How do two helices grip a surface that mixes greasy side chains with polar backbone? That is the problem posed by the molybdopterin synthase sulfur carrier subunit from Aliicoccus persicus, where the site combines two phenylalanines, a few charges and a tail rich in proline and glycine.

The target: MKVLLFAGLKQKVGREFIDIPVEQSLEVSALRENIEEIAPTLNGEVYMVAVNENFVRADYRVQKEDTVALIPPVSGG

The starting 79-residue minibinder: SLSSRELVLRFFDELLPIVTDEQKNYKIAFRTLKNQVKKASDEEKIKQQLTIKKIIEDFDKETKKKLNKVFKKYDKKLN

Structure prediction before any mutation:
């Protein structure tokens, strides 16, 4: 599963995406743990998780074929 | 209010055509933020423009110029 990165997240990882091995599905909370294990520079970073162009919460179940993006949060407001 | 929401939606409608199909990952980001405007409170809608400004910095110089022109146009209108 490709997890898309933008802005400061992209810069911290140095990649446009991270490949996360997913057989079927997992919760967003588990996905965050896997992302931060593979890309430790994201530890402590705040970001929103978007699945199929909608922001989701930690208990949302992501499917292997879903489009996933990490969007940096609003700053300054 | 409806005015702020409509202006933010028009902002995305002007941004999206600037992003080519080769940069479709950025279309995903911008459409995600547009979808949030449709669902979010007015305060959240204004805040999303700051995130867009951060993402615009990922683009090449020429594309960034076009995107920033649209951003400045709508930033003035939204205050």
């Amino acid at each position: 599963m490709k997890v898309l990165l933008f802005a400061g997240l992209k810069q911290k990882v140095g990649r446009e995406f991270i490949d996360i091995p997913v057989e079927q599905s997992l919760e967003v909370s588990a996905l965050r743990e896997n992302i931060e294990e593979i890309a430790p520079t994201l530890n402590g970073e705040v970001y929103m998780v978007a699945v199929n162009e909608n922001f989701v919460r930690a208990d949302y179940r992501v499917q292997k074929e879903d489009t996933v993006a990490l969007i940096p949060p609003v700053s300054g407001g | 209010s409806l005015s702020s929401r409509e202006l933010v939606l028009r902002f995305f409608d002007e941004l999206l055509p600037i992003v080519t199909d080769e940069q479709k990952n950025y279309k995903i980001a911008f459409r995600t933020l547009k979808n949030q405007v449709k669902k979010a409170s007015d305060e959240e809608k204004i805040k999303q423009q700051l995130t867009i400004k951060k993402i615009i910095e990922d683009f090449d110089k020429e594309t960034k110029k076009k995107l920033n022109k649209v951003f400045k146009k709508y930033d003035k209108k939204l205050n």

All structures and outcomes here are computed, with no measured affinities behind them. Each step makes replacements in the parent, the best design so far, which changes only when a variant beats it. At the outset, the binder's helix 2 covers target Phe6 and Phe55, while helix 3 meets the target's tail around Val74.

What does Tyr26Arg + Lys39Arg do in helix 2? Predicted binding is weaker. Arg26 still rests on target Phe6, but trades tyrosine's hydrogen bond to target Lys10 for a probably repulsive meeting of positive charges. Position 39 also loses its hydrogen bond to target Asn54, so either replacement could be responsible.

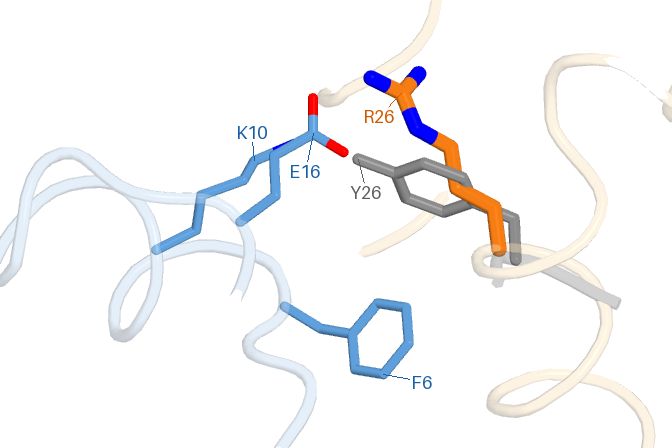
Tyr26Arg, with the old side chain gray, the new one orange, and target Phe6, Lys10 and Glu16 blue. Dashes in these pictures mark polar contacts in a single prediction; some don't hold up in repeat predictions, and the text doesn't count them.

How does Arg31Gln + Ile55Val fare? The pair is computed to be unfavorable. Neutral Gln31 stays against target Glu53 but cannot keep arginine's salt bridge. On helix 3, the shorter Val55 gives up a faint touch on target Phe6 and Ala7.

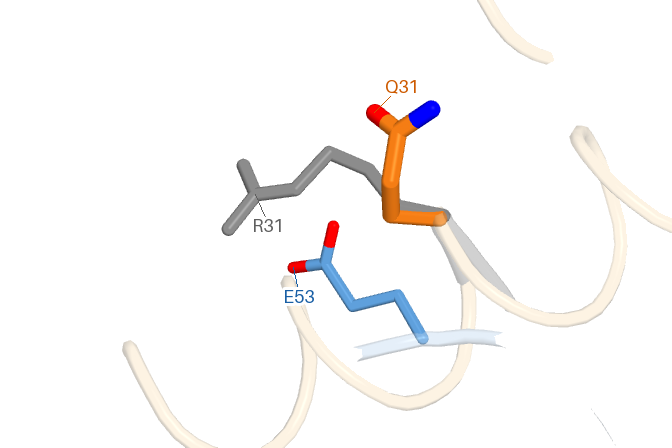
Arg31Gln beside target Glu53.

What about Ala29Gly + Lys54Leu? This variant is predicted to bind more weakly. Glycine removes the methyl group that helix 2 sets against target Phe6, and on helix 3 leucine cannot make lysine's hydrogen bonds to the target's Pro73 backbone and Ser75.

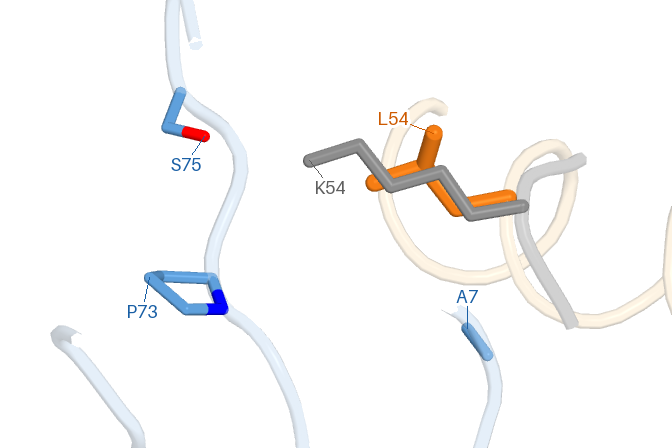
Lys54Leu with target Ala7, Pro73 and Ser75.

What happens with Thr51Ile in helix 3? Predicted binding is stronger, and this becomes the parent. Threonine only grazes the target from Ile71 to Val74, whereas isoleucine settles against Val74, plausibly a better match for that nonpolar stretch. Binder Lys54 and Ile55 also gain packing on target Pro72 and Phe6, respectively.

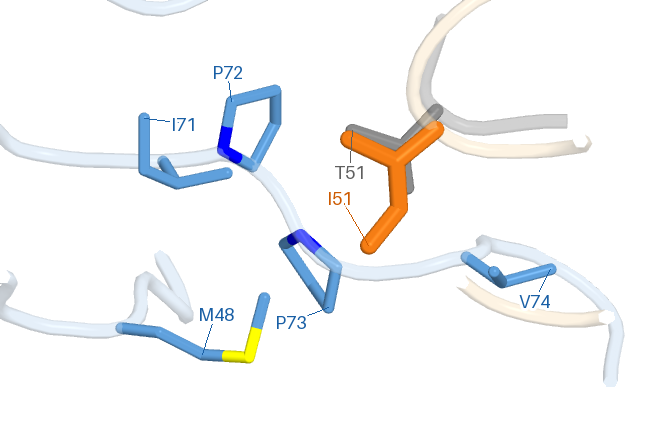
Thr51Ile with target Met48 and Ile71 through Val74.

Where does Ile28Val + Lys54Glu lead? To weaker predicted binding. Val28 in helix 2 keeps the contacts with target Leu4 and Thr67. Glu54 retains a hydrogen bond to target Ser75, but loses the one to the Pro73 backbone, along with packing on target Pro72 and Ser75.

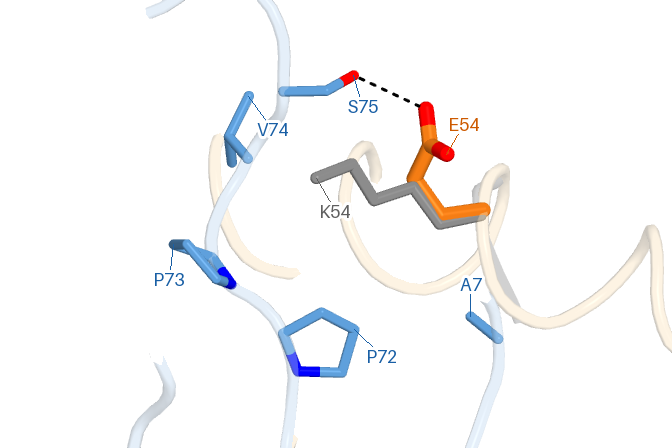
Lys54Glu with target Ala7 and Pro72 through Ser75.

How does the binder respond to Asn25Tyr + Asp58Asn? It is predicted to bind far more weakly. Tyr25 stays on target Leu4 and Phe6 and adds a hydrogen bond to target Lys2. Asn58 lies against target Ala7, but hydrogen-bonds to target Gln11 in place of the Ala7 backbone. Binder Lys54 and Ile55 lose their recently gained packing, so the new bonds may come at the cost of overall fit.

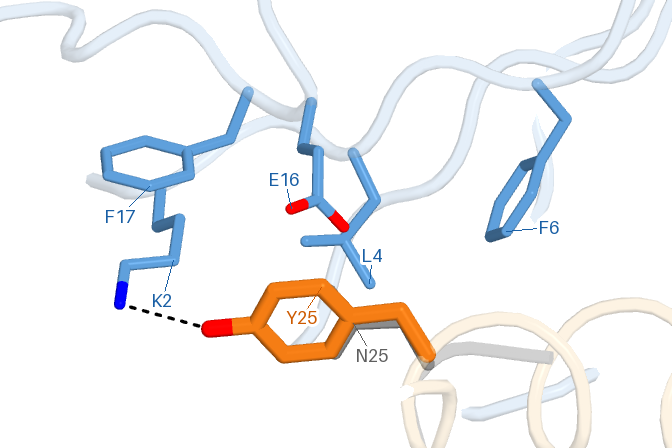
Asn25Tyr near target Lys2, Leu4 and Phe6.

What comes of Ile28Val + Asp75Lys? Predicted binding is essentially unchanged, and the parent stays. Valine again covers target Leu4 and Thr67, while position 75 on helix 4 makes no lasting contact with either charge. Binder Ile55 slips off target Phe6 at no evident cost.

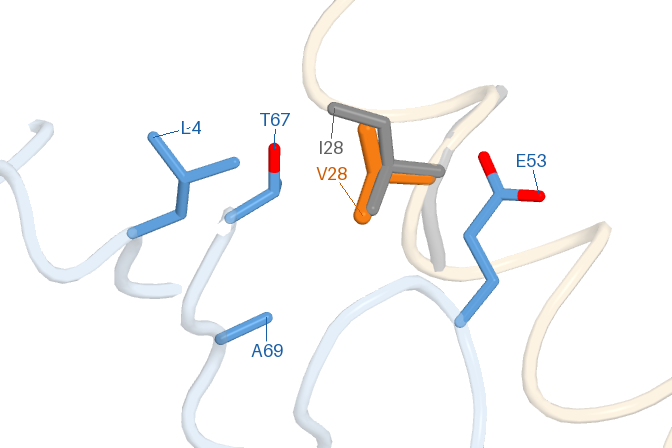
Ile28Val among target Leu4, Glu53, Thr67 and Ala69.

What does Lys54Glu do alone? It is computed to be unfavorable. Again only its hydrogen bond to target Ser75 survives. Lysine can donate a hydrogen bond to a backbone carbonyl and charged glutamate cannot, which likely explains the lost link to target Pro73.

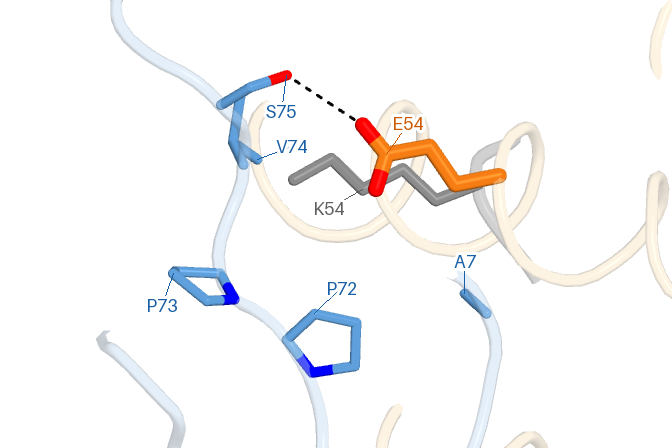
Lys54Glu alone, beside target Pro72 through Ser75.

And Asp42Glu + Glu43Gly, in helix 3? The variant is predicted to bind more tightly, and both replacements carry forward. Neither position has a steady target contact before or after. Elsewhere, binder Thr32 gains packing on target Ile71, and binder Ile51 on target Pro73, but the contacts do not reveal how either replacement helps.

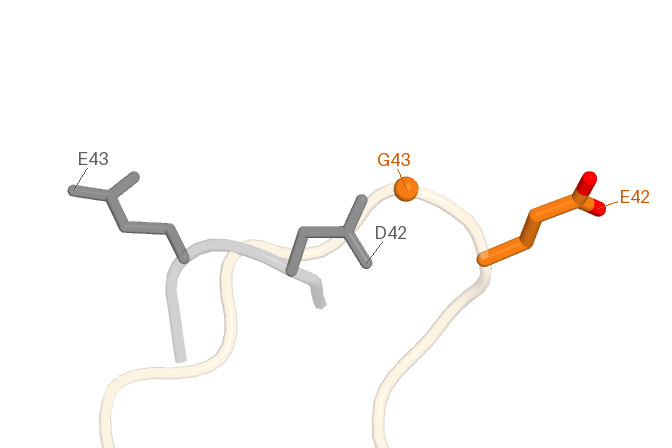
Asp42Glu + Glu43Gly, with the old binder laid onto the new pose.

What is the effect of Ala29Gly + Asp58Ala? Predicted binding is far weaker. The parent uses these side chains to touch target Phe6 and hydrogen-bond to the target's Ala7 backbone. The variant cannot be placed reliably, perhaps because both helices lose a foothold at once.

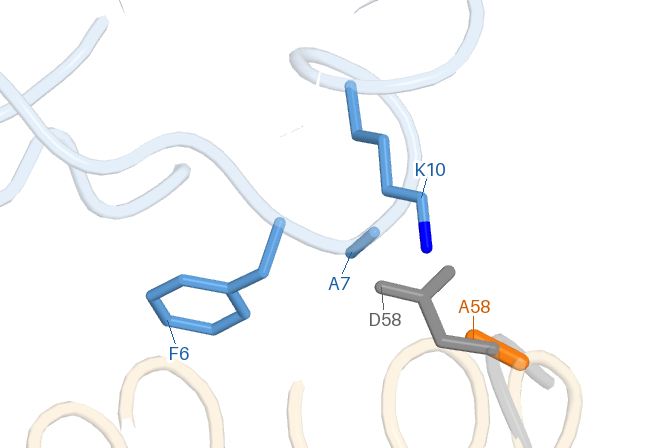
Asp58Ala with target Phe6, Ala7 and Lys10.

How does the isomer swap Ile51Leu turn out? It is computed to be unfavorable. Leucine keeps target Val74 but shifts from Pro73 to Ile71 and Pro72. Binder Lys47 leaves target Val74, and binder Lys54 loses target Pro72 and the Pro73 backbone bond. Where the side chain branches seems to affect how its neighbors meet the tail.

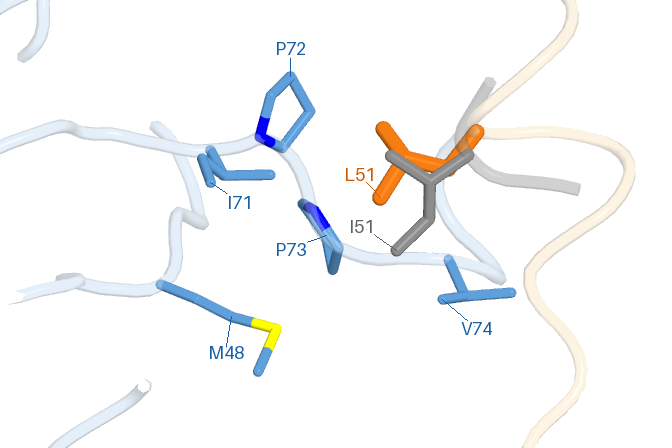
Ile51Leu with target Met48 and Ile71 through Val74.

What follows from Asn25Thr + Lys54Ala? The design is predicted to bind more weakly. Thr25 holds target Leu4 but loses Phe6. Ala54 merely brushes target Ala7, giving up the backbone hydrogen bonds that lysine makes in this parent to target Pro73 and Val74.

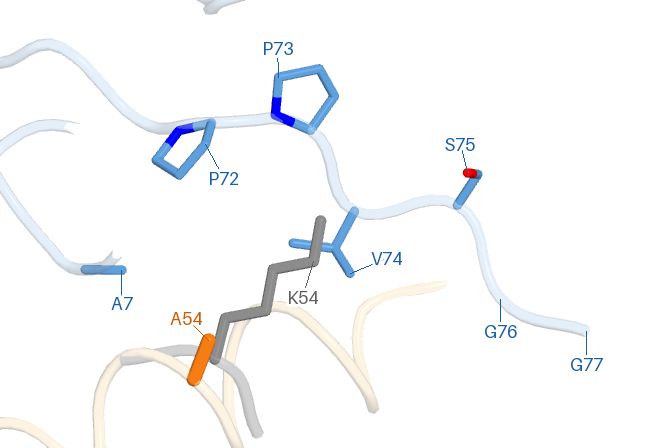
Lys54Ala with target Ala7 and Pro72 through Gly77.

How about Lys54Val? Predicted binding is much weaker. Valine hardly reaches target Ala7 and preserves neither the backbone bonds nor the packing on target Pro72, while binder Lys47 loses target Val74. Valine's modest helix-forming tendency may add to the cost.

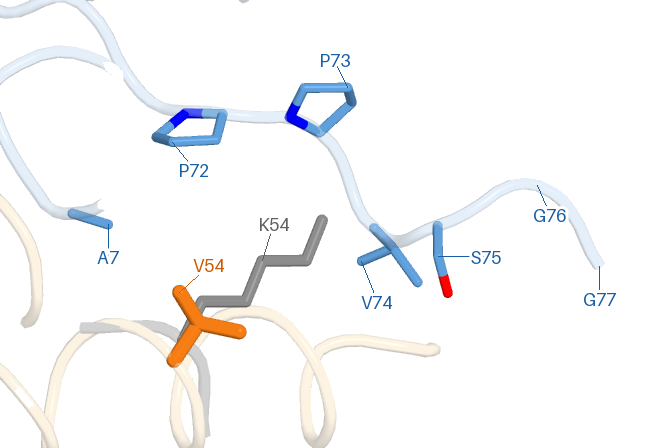
Lys54Val beside target Ala7 and Pro72 through Gly77.

What does Ala29Ile bring? It is computed to be strongly unfavorable. Isoleucine keeps target Phe6 and adds Ile71, and binder Asp58 gains a salt bridge to target Lys10. Yet binder Ile28 loses target Leu4 and binder Lys54 loses target Pro72, suggesting that the extra bulk unseats the helices.

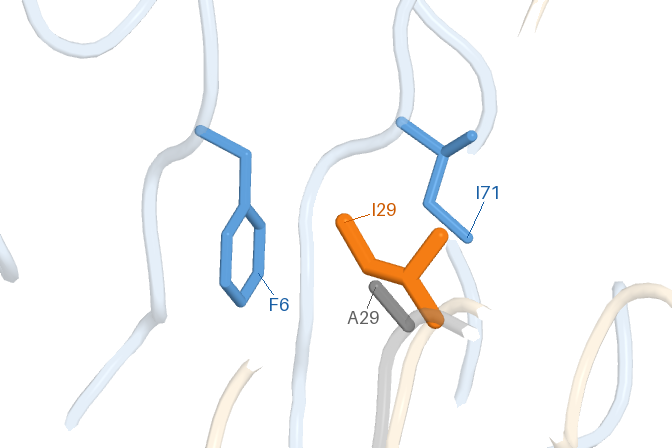
Ala29Ile with target Phe6 and Ile71.

How does Ile28Asn + Ile51Leu compare with the parent? Predicted binding is far weaker, and no dependable bound arrangement emerges. Leucine alone already carries a penalty, and a polar amide where Ile28 met target Leu4 and Thr67 probably deepens it.

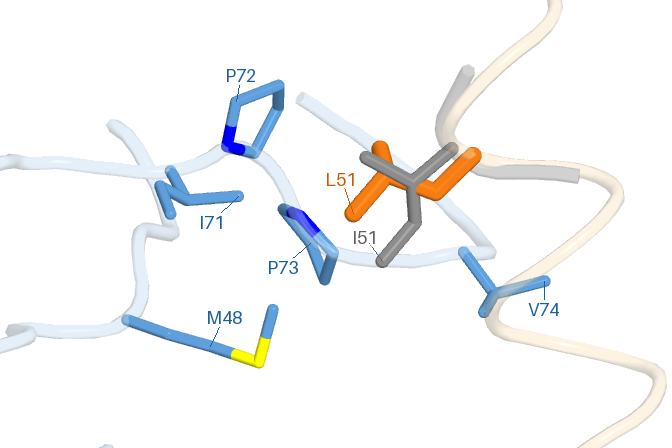
Ile51Leu, with the variant laid onto the earlier pose, near target Met48 and Ile71 through Val74.

What happens with Lys54Met? The variant is predicted to bind more weakly. Methionine lies against target Ala7 and Pro72 but makes neither backbone hydrogen bond, and binder Lys47 and Leu50 come off target Val74. A long, flexible chain apparently cannot stand in for lysine without its charged tip.

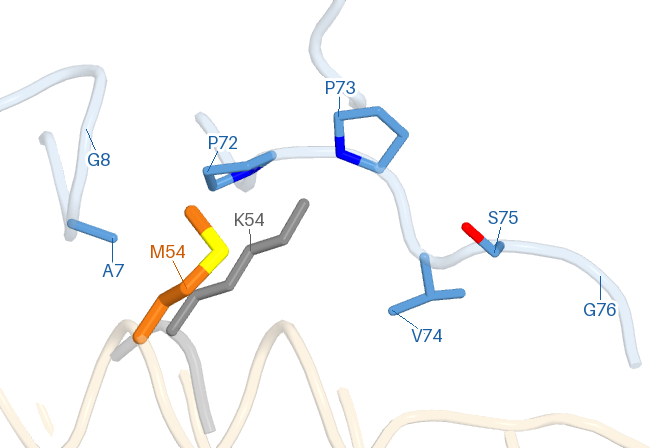
Lys54Met with target Ala7, Gly8 and Pro72 through Gly76.

Where does Ile28Phe + Leu33Tyr take the design? To much weaker predicted binding. Phe28 leaves target Leu4 and spreads over a patch including Ala50, Glu53 and Ile71. Tyr33 keeps target Phe55, reaches Ile71 and Val74, and hydrogen-bonds to the Pro72 backbone. Meanwhile binder Asn25 loses target Phe6, and binder Ile46 and Gln48 replace Lys47 and Leu50 on target Val74. The rings seem to force a different, poorer fit.

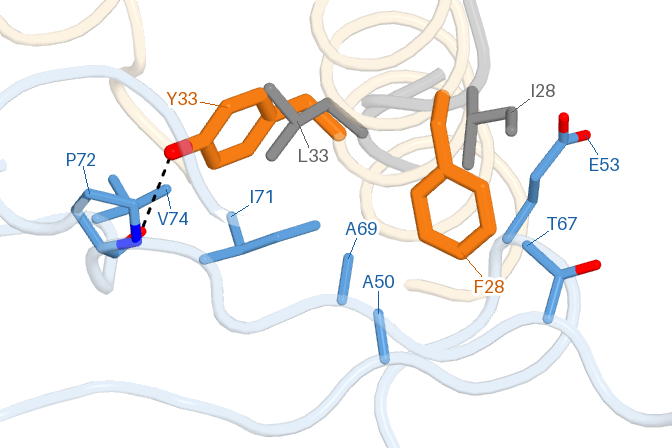
Ile28Phe + Leu33Tyr among target Ala50, Glu53, Thr67, Ile71, Pro72 and Val74.

What about Ile52Gly + Lys54Ile? The pair is computed to be strongly unfavorable. Ile54 touches target Ser75 but lacks lysine's backbone bonds, and binder Lys47 and Leu50 lose target Val74. Position 52 has no steady target contact either way, though glycine there may loosen helix 3.

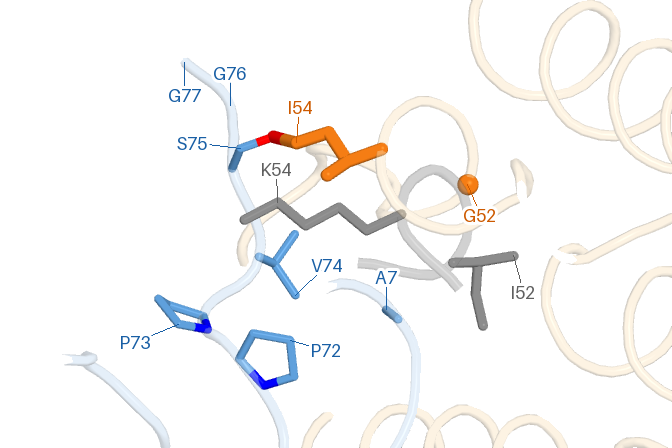
Ile52Gly + Lys54Ile with target Ala7 and Pro72 through Gly77.

How does Lys45Val + Ile52Ala fare? It is computed to be favorable, and both replacements are kept. Neither helix 3 position engages the target before or after. Binder Ile55 regains target Phe6, while binder Thr32 and Lys54 lose packing on target Ile71 and Pro72, respectively. These shifts do not clearly explain the gain.

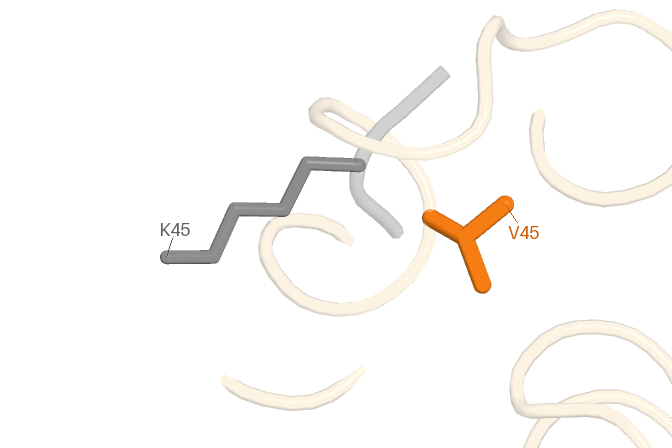
Lys45Val, with the old binder laid onto the new pose.

The best design therefore carries Asp42Glu + Glu43Gly + Lys45Val + Thr51Ile + Ile52Ala, and is predicted to bind far more tightly than the start, with a confidently modelled interface.

Its sequence: SLSSRELVLRFFDELLPIVTDEQKNYKIAFRTLKNQVKKASEGEVIKQQLIAKKIIEDFDKETKKKLNKVFKKYDKKLN

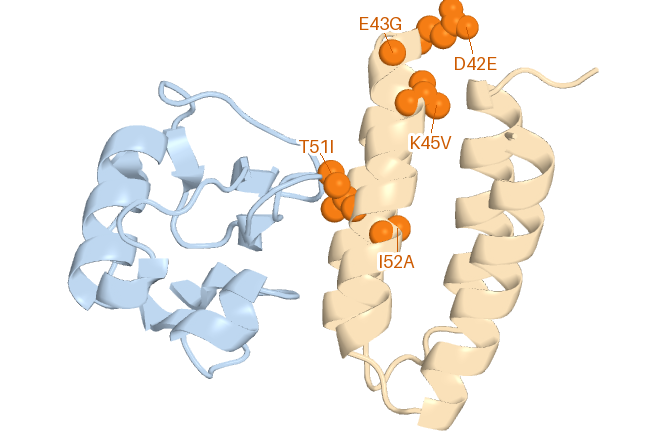
The final complex, with the target pale blue, the binder pale orange and side chains that differ from the start as orange spheres.

What does this target want from a binder? Along helix 3, the predictions favor isoleucine at 51 against target Pro73 and Val74, ahead of threonine or leucine, and lysine at 54 to hydrogen-bond with the tail's backbone. On helix 2 they favor a small alanine at 29 over target Phe6 and, apparently, isoleucine or valine at 28 on target Leu4 and Thr67.

Paired replacements give more tentative support for keeping binder Tyr26, Arg31, Lys39 and Asp58 as polar partners for the target's Lys10, Glu53, Asn54 and Ala7 backbone. Helix 3 positions outside the interface can also improve predicted binding, for unclear reasons. The predictions argue against acidic or nonpolar residues at 54, extra bulk at 29, and aromatic rings at 28 and 33 together, even when larger side chains touch more of the target.